Substitutions in a minibinder against a nuclear transport factor 2 family protein

The target is a nuclear transport factor 2 family protein from Flavobacteriaceae.

Target sequence: MENRAKKAANDLIDALIAGNVEKIENLLCDDCKIHLPFATEYGIHLESKLEALEYLKTNFGQPTCEEIIDRKSVASDETHAVVNFKGKLNKIKYEDKVYEYCVFCEVDQGKIKELYAII

Starting binder sequence: NKKKLKRIRKWRRIVLTLLKIVSLFISEFGDDEEFKKMFANFRQKAFRILRNPEKVKKKDIDELIDLAEDIIDAFSGDPSLKKLVKKLKKD

In silico complex, binder last:
């Protein structure tokens, strides 16, 4: 039986790879928070579903990754999971490099309540 | 206070770096029951620190580093990774 936090986290990664904005929206809590702490000096911090959707539509509104390898996920409990993988999840790159992604999720009843993407 | 904000930023970067390092073990050990228990404990403490940065003391950072070292000791034979994590205590 699949852990709900692992399922929600993996479903979100699948939706991001596919550029499926409708599915992304359905996977986010209304009060979700999304953090990319190493994206800038102070990090990118999206403090609502509206902010998160606008960022994700801009950056993941179309298929963004052709290769995902070594994907693995762990649930810490019923509400916390992490998904690790190698690939390119960004829409635009100057270099043809595979990056390693660590995506930490807190899940509330099948939807993402808080997420940290550590690259 | 500018000095306090600098310290909070430094500790936040340490915690996030430790989260990254420990999560690299997931690809090989993610199904191991002992790893899952140790990782859950490590993650809980790490996120408690991230959510309450103004209440964090150096002891909390040192204890998180100790938890990361424990995972490295249990699941890695690479002494250079342990040395890297141990250097974080000297900050």

All structures are models, and the effects on binding are predicted from them rather than measured.

With L16Y+F47M in place, the binder is predicted to bind better than the starting design. In the first helix, L16 rests on target P37 and F38, whereas Y16 packs against F38, I118 and I119 and hydrogen-bonds to the I119 backbone. In the second helix, M47 keeps the phenylalanine's contacts with target F104 and Y116. Binder R12 also engages the target loop around F38. Tyrosine's ring and hydroxyl may suit this site, but neither substitution is tested alone. The pair is carried forward as the working design.

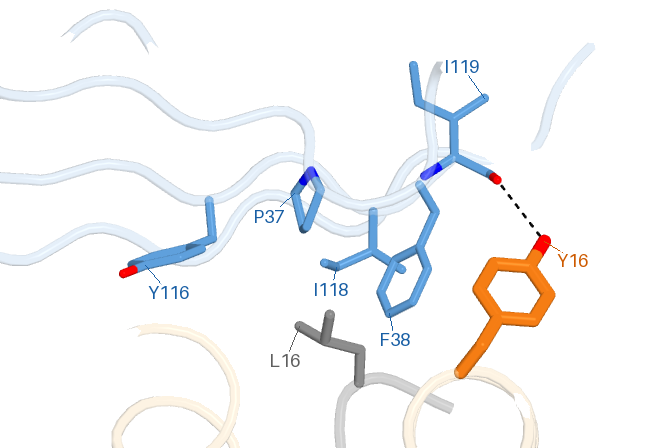
L16Y, with the old side chain in gray, the new one in orange, and target P37, F38, Y116, I118 and I119 in blue. The close-ups each come from a single predicted structure, whose polar contacts are dashed; the text goes by what most predictions agree on, which may be fewer bonds.

K36R, placed in the working design, appears unfavorable to predicted binding. The second-helix lysine packs against target S76, while arginine only grazes V74, A75 and S76. The bulkier charged group may fit this uncharged patch poorly, and K36 stays.

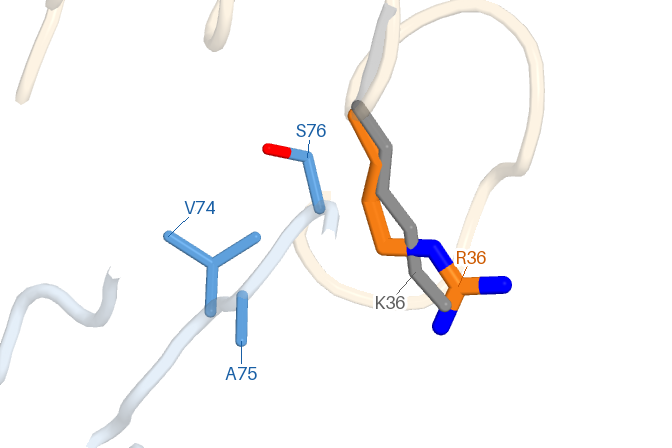
K36R beside target V74, A75 and S76.

The R12K variant has decreased predicted affinity relative to the working design. Like arginine, lysine at this first-helix position packs on target F38 and hydrogen-bonds to the backbone of P37, T40 and E41, so local contacts do not explain the drop. Farther away, binder F39 loses target V74 and binder L50 loses target Y116. R12 is retained.

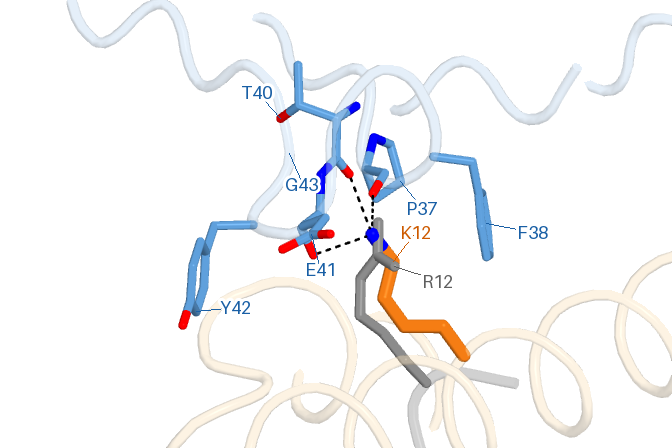
R12K with target P37, F38, T40, E41 and Y42.

Predicted affinity following K20E+S23M turns out much lower. Both positions lie in the first helix. K20 donates a hydrogen bond to the backbone of target E100, but E20 finds no stable partner and may be repelled by that acidic residue. M23 packs on target C102, replacing a serine whose backbone hydrogen-bonds to target N84. The two effects cannot be separated, and the pair is discarded.

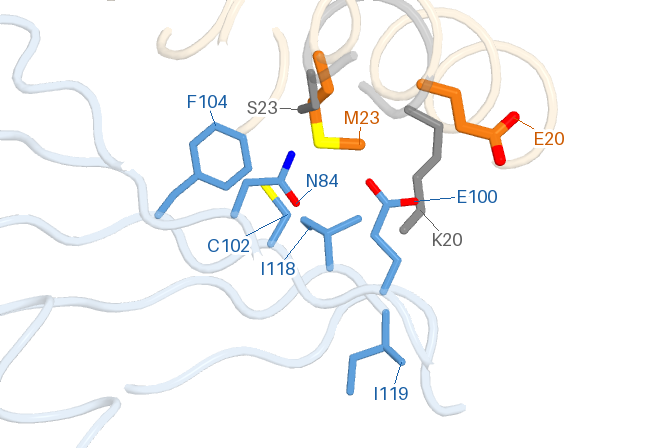
K20E+S23M with target N84, E100, C102, F104 and I118.

With L24R in place, the binder is expected to bind the target better. The first-helix leucine hardly reaches target E100, whereas arginine forms a salt bridge with it, and neighboring binder S23 packs on target C102. A long, positive side chain probably complements the carboxylate as leucine cannot. L24R joins the working design.

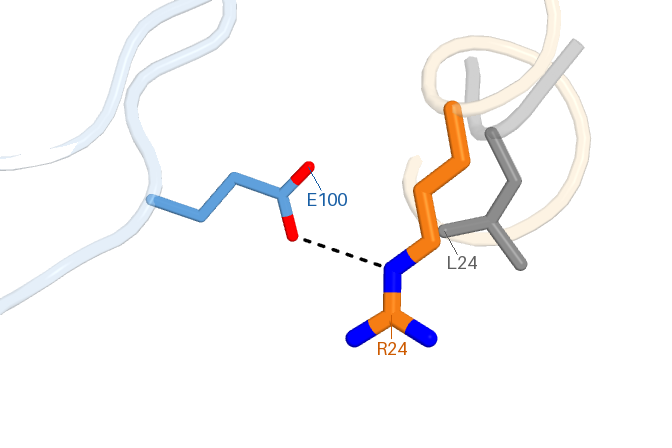
L24R beside target E100.

R43Q seems unfavorable to modelled binding. The second-helix arginine packs on target H80 and F104. Glutamine keeps F104, adds V82 and hydrogen-bonds to target S76 and the A81 backbone, but leaves H80. Arginine's reach or charge may be worth more than the new hydrogen bonds, and R43 stays.

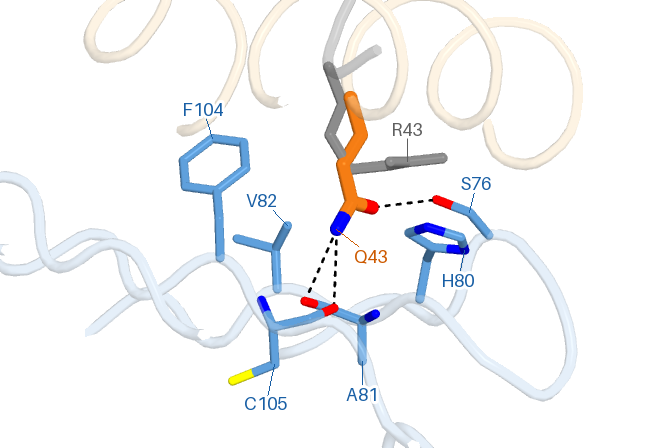
R43Q with target S76, H80, A81, V82 and F104.

For the I26V variant, predicted affinity falls relative to the working design. In the first helix, I26 lies across the target strand residues K72, S73, V74 and V82. Valine keeps K72 and V74 and touches N84, but loses S73 and V82. Being one carbon smaller, it probably fills the site less well, and it is not adopted.

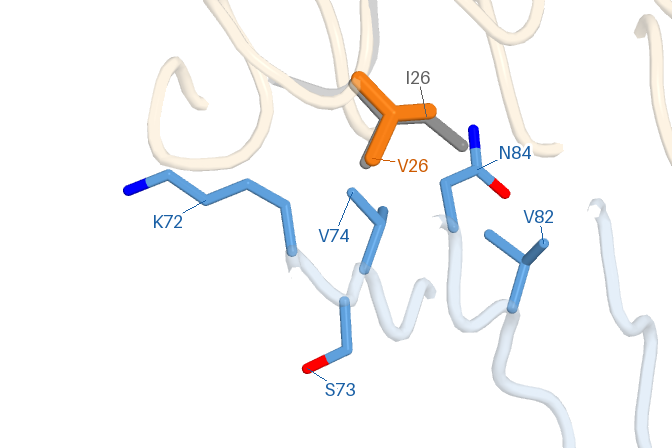
I26V with target K72, S73, V74, V82 and N84.

Computed affinity following K36A is higher. Neither lysine nor alanine makes more than glancing contact with target V74, A75 and S76. Elsewhere, binder loop residue D31 gains a salt bridge with target K6 and packs on target K72. Given the earlier arginine result, removing a long, positive side chain that has no acidic partner may let this region settle against the target. K36A is carried forward.

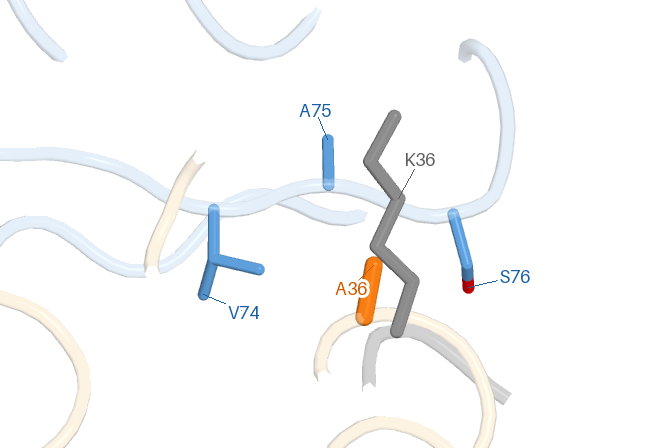
K36A beside target V74, A75 and S76.

With R24V+M47S in place, the binder is predicted to bind far worse. The model cannot place it reliably, so the new contacts are unknown. Valine cannot form the salt bridge with target E100, and serine is small and polar where methionine packs on target F104 and Y116. Either change could contribute, and both are rejected.

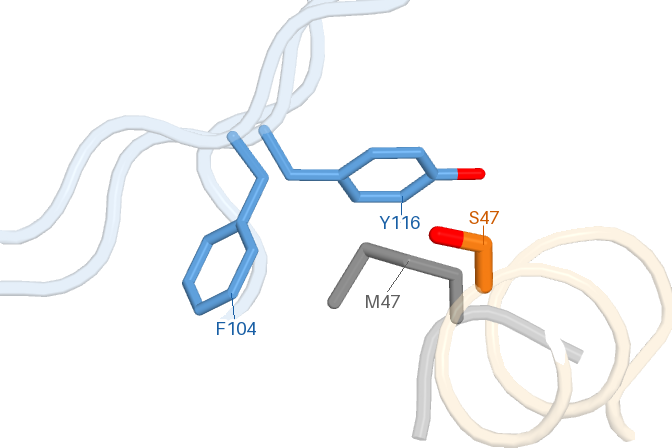
M47S with target F104 and Y116.

In the working design, M47I appears unfavorable to predicted binding. Isoleucine touches the same target rings as methionine, F104 and Y116, but binder I26 loses target S73 and V82, and binder D31 loses its salt bridge with target K6. The stiffer, branched side chain may shift how the binder sits. M47 is kept.

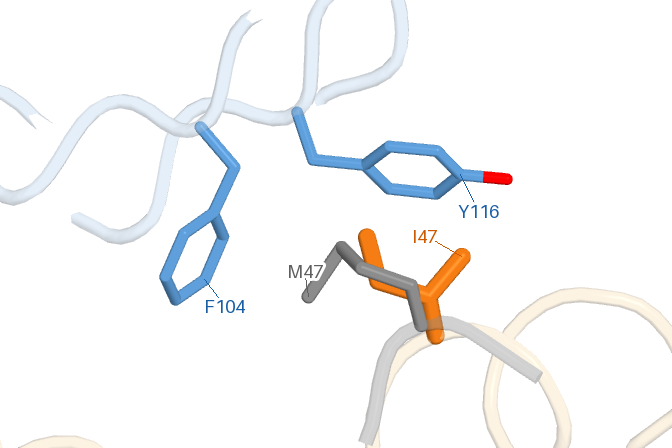
M47I with target F104 and Y116.

The R12K+R43Q variant shows sharply decreased predicted affinity. This time K12 has no lasting hold on the target loop where R12 contacts P37, F38, T40 and E41. Q43 again hydrogen-bonds to target S76 and the A81 backbone and retains F104, but gives up H80 and V82. Each substitution was unfavorable alone, so both probably contribute, and the arginines remain.

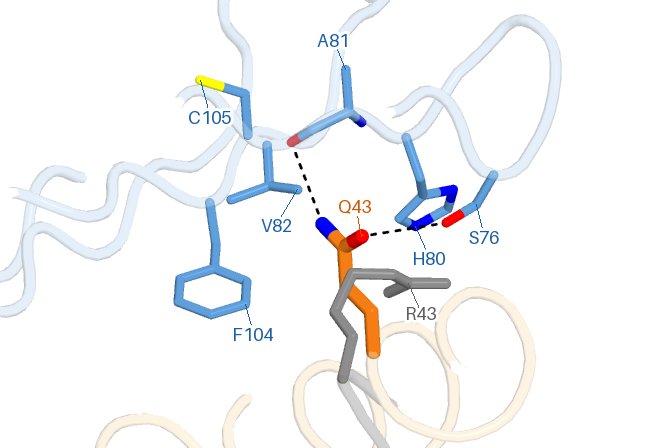
R43Q with target S76, H80, A81, V82 and F104.

Predicted affinity after S23G turns out much lower. Serine packs on target C102, while glycine makes only marginal contact with C102 and N84. Farther along the same helix, binder R9 loses its salt bridge with target E41, and binder R12 loses target P37 and F38. Glycine's flexibility may loosen the helix, compounding the loss of the side chain. S23 stays.

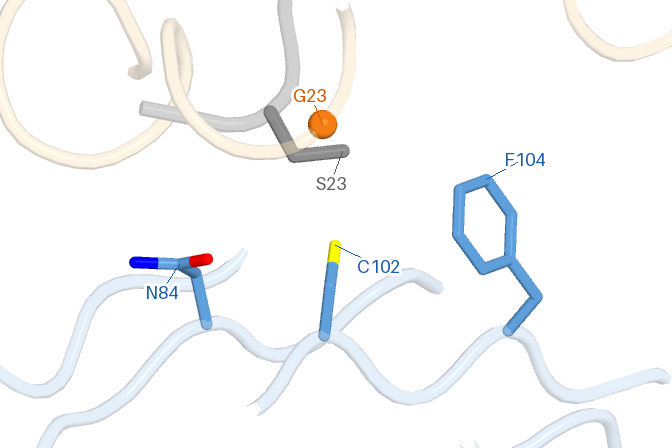
S23G with target N84, C102 and F104.

With K20I+L50M in place, the binder is expected to bind less well. I20 cannot make lysine's hydrogen bond to the target E100 backbone and only brushes target I118. In the second helix, L50 packs on target P37, F38 and Y116, whereas M50 keeps Y116 and trades the loop residues for I118. Binder Y16 also loses its hydrogen bond to target I119. Either substitution may be responsible, and neither is kept.

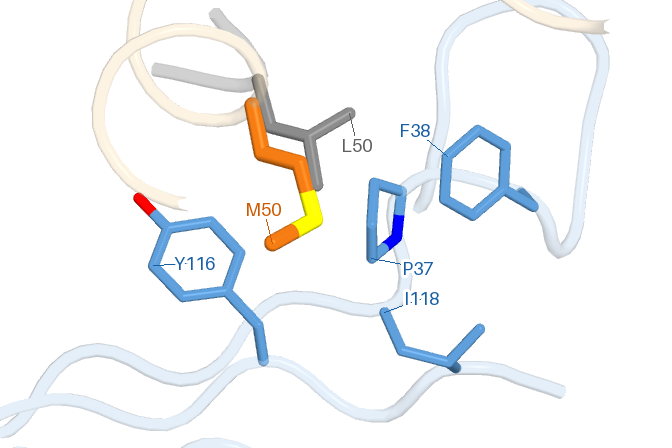
L50M with target P37, F38, Y116 and I118.

I26E+L50M seems strongly unfavorable to predicted binding, and the model gives no dependable binding position. Glutamate puts a charge where isoleucine covers target V74, V82 and their neighbors, which could be costly despite the nearby target K72. L50M still allowed a modelled interface in the previous trial, which casts suspicion on I26E without isolating it. The working design is unchanged.

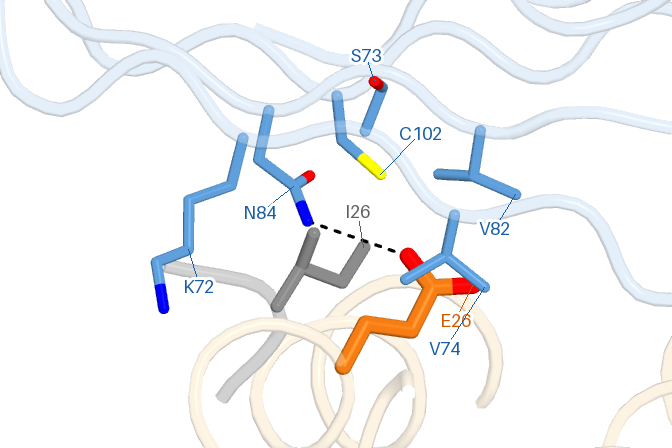
I26E with target K72, S73, V74, V82 and N84.

For the L50E variant, predicted affinity is far below that of the working design. Glutamate retains only target P37, losing leucine's packing on F38 and Y116, and distant binder D31 lets go of target K6 and K72. A carboxylate is probably a poor match for this proline and aromatic surface, so L50 stays.

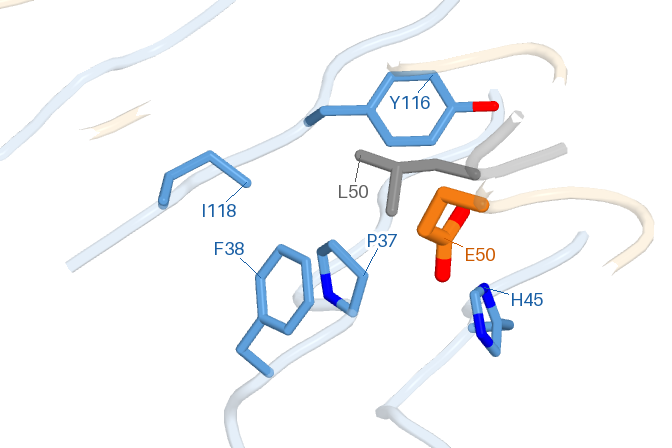
L50E with target P37, F38, Y116 and I118.

Computed affinity following L19F is much lower. The first-helix leucine packs on target F38, F104 and I118, and phenylalanine keeps only the latter two. Binder S23 also loses target C102, and binder I26 loses target S73 and V82. The larger, rigid ring may prop the helix away from the target's strands. L19 is retained.

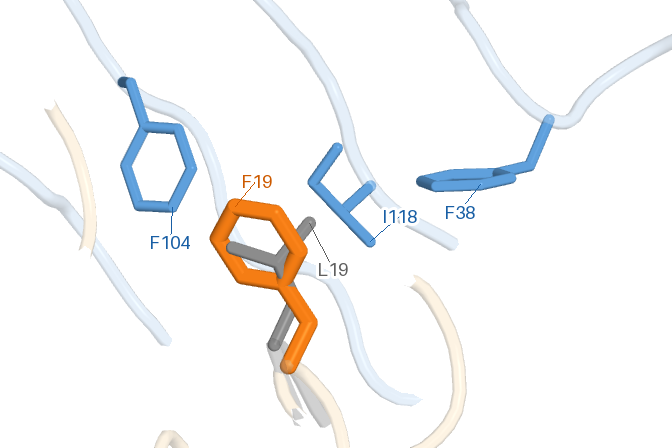
L19F with target F38, F104 and I118.

The best design overall carries L16Y+L24R+K36A+F47M. It is predicted to bind far better than the starting design, and its interface is modelled with confidence.

Final binder sequence: NKKKLKRIRKWRRIVYTLLKIVSRFISEFGDDEEFAKMFANFRQKAMRILRNPEKVKKKDIDELIDLAEDIIDAFSGDPSLKKLVKKLKKD

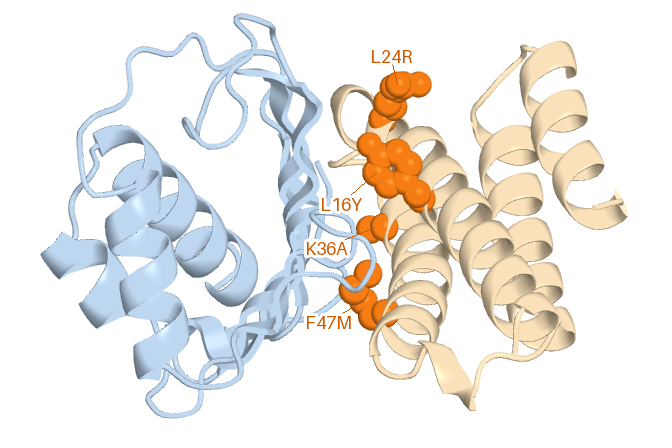
The final complex, with the target in pale blue, the binder in pale orange, and side chains that differ from the start as orange spheres.

The predictions favor a binder that covers the target's hydrophobic strand face and adjoining loop with closely fitted side chains. Binder L19, M47 and L50 share the surface around target F38, F104 and Y116, while binder I26, F35 and F39 cover the V74 and V82 region. Leucine is preferred to phenylalanine at 19, isoleucine to valine at 26, and methionine to isoleucine at 47. Tyrosine at 16, introduced together with M47, provides both packing and a hydrogen bond to the target I119 backbone.

Around this core, the predictions favor long, positive binder side chains with suitable partners: R12 at the backbone of the target's F38 loop, R24 at target E100, and R43 against target H80 and F104. Binder K20 also reaches the E100 backbone, though it is only replaced in combinations. In the model, binder R9 and R51 pair with target E41 and E114, and binder D31 with target K6 and K72. Position 36 does best with a small alanine, and position 23 with serine. The changes to avoid are glycine at 23, a bulky ring at 19, a long positive residue at 36, and glutamate at 50 and, less certainly, at 20 and 26.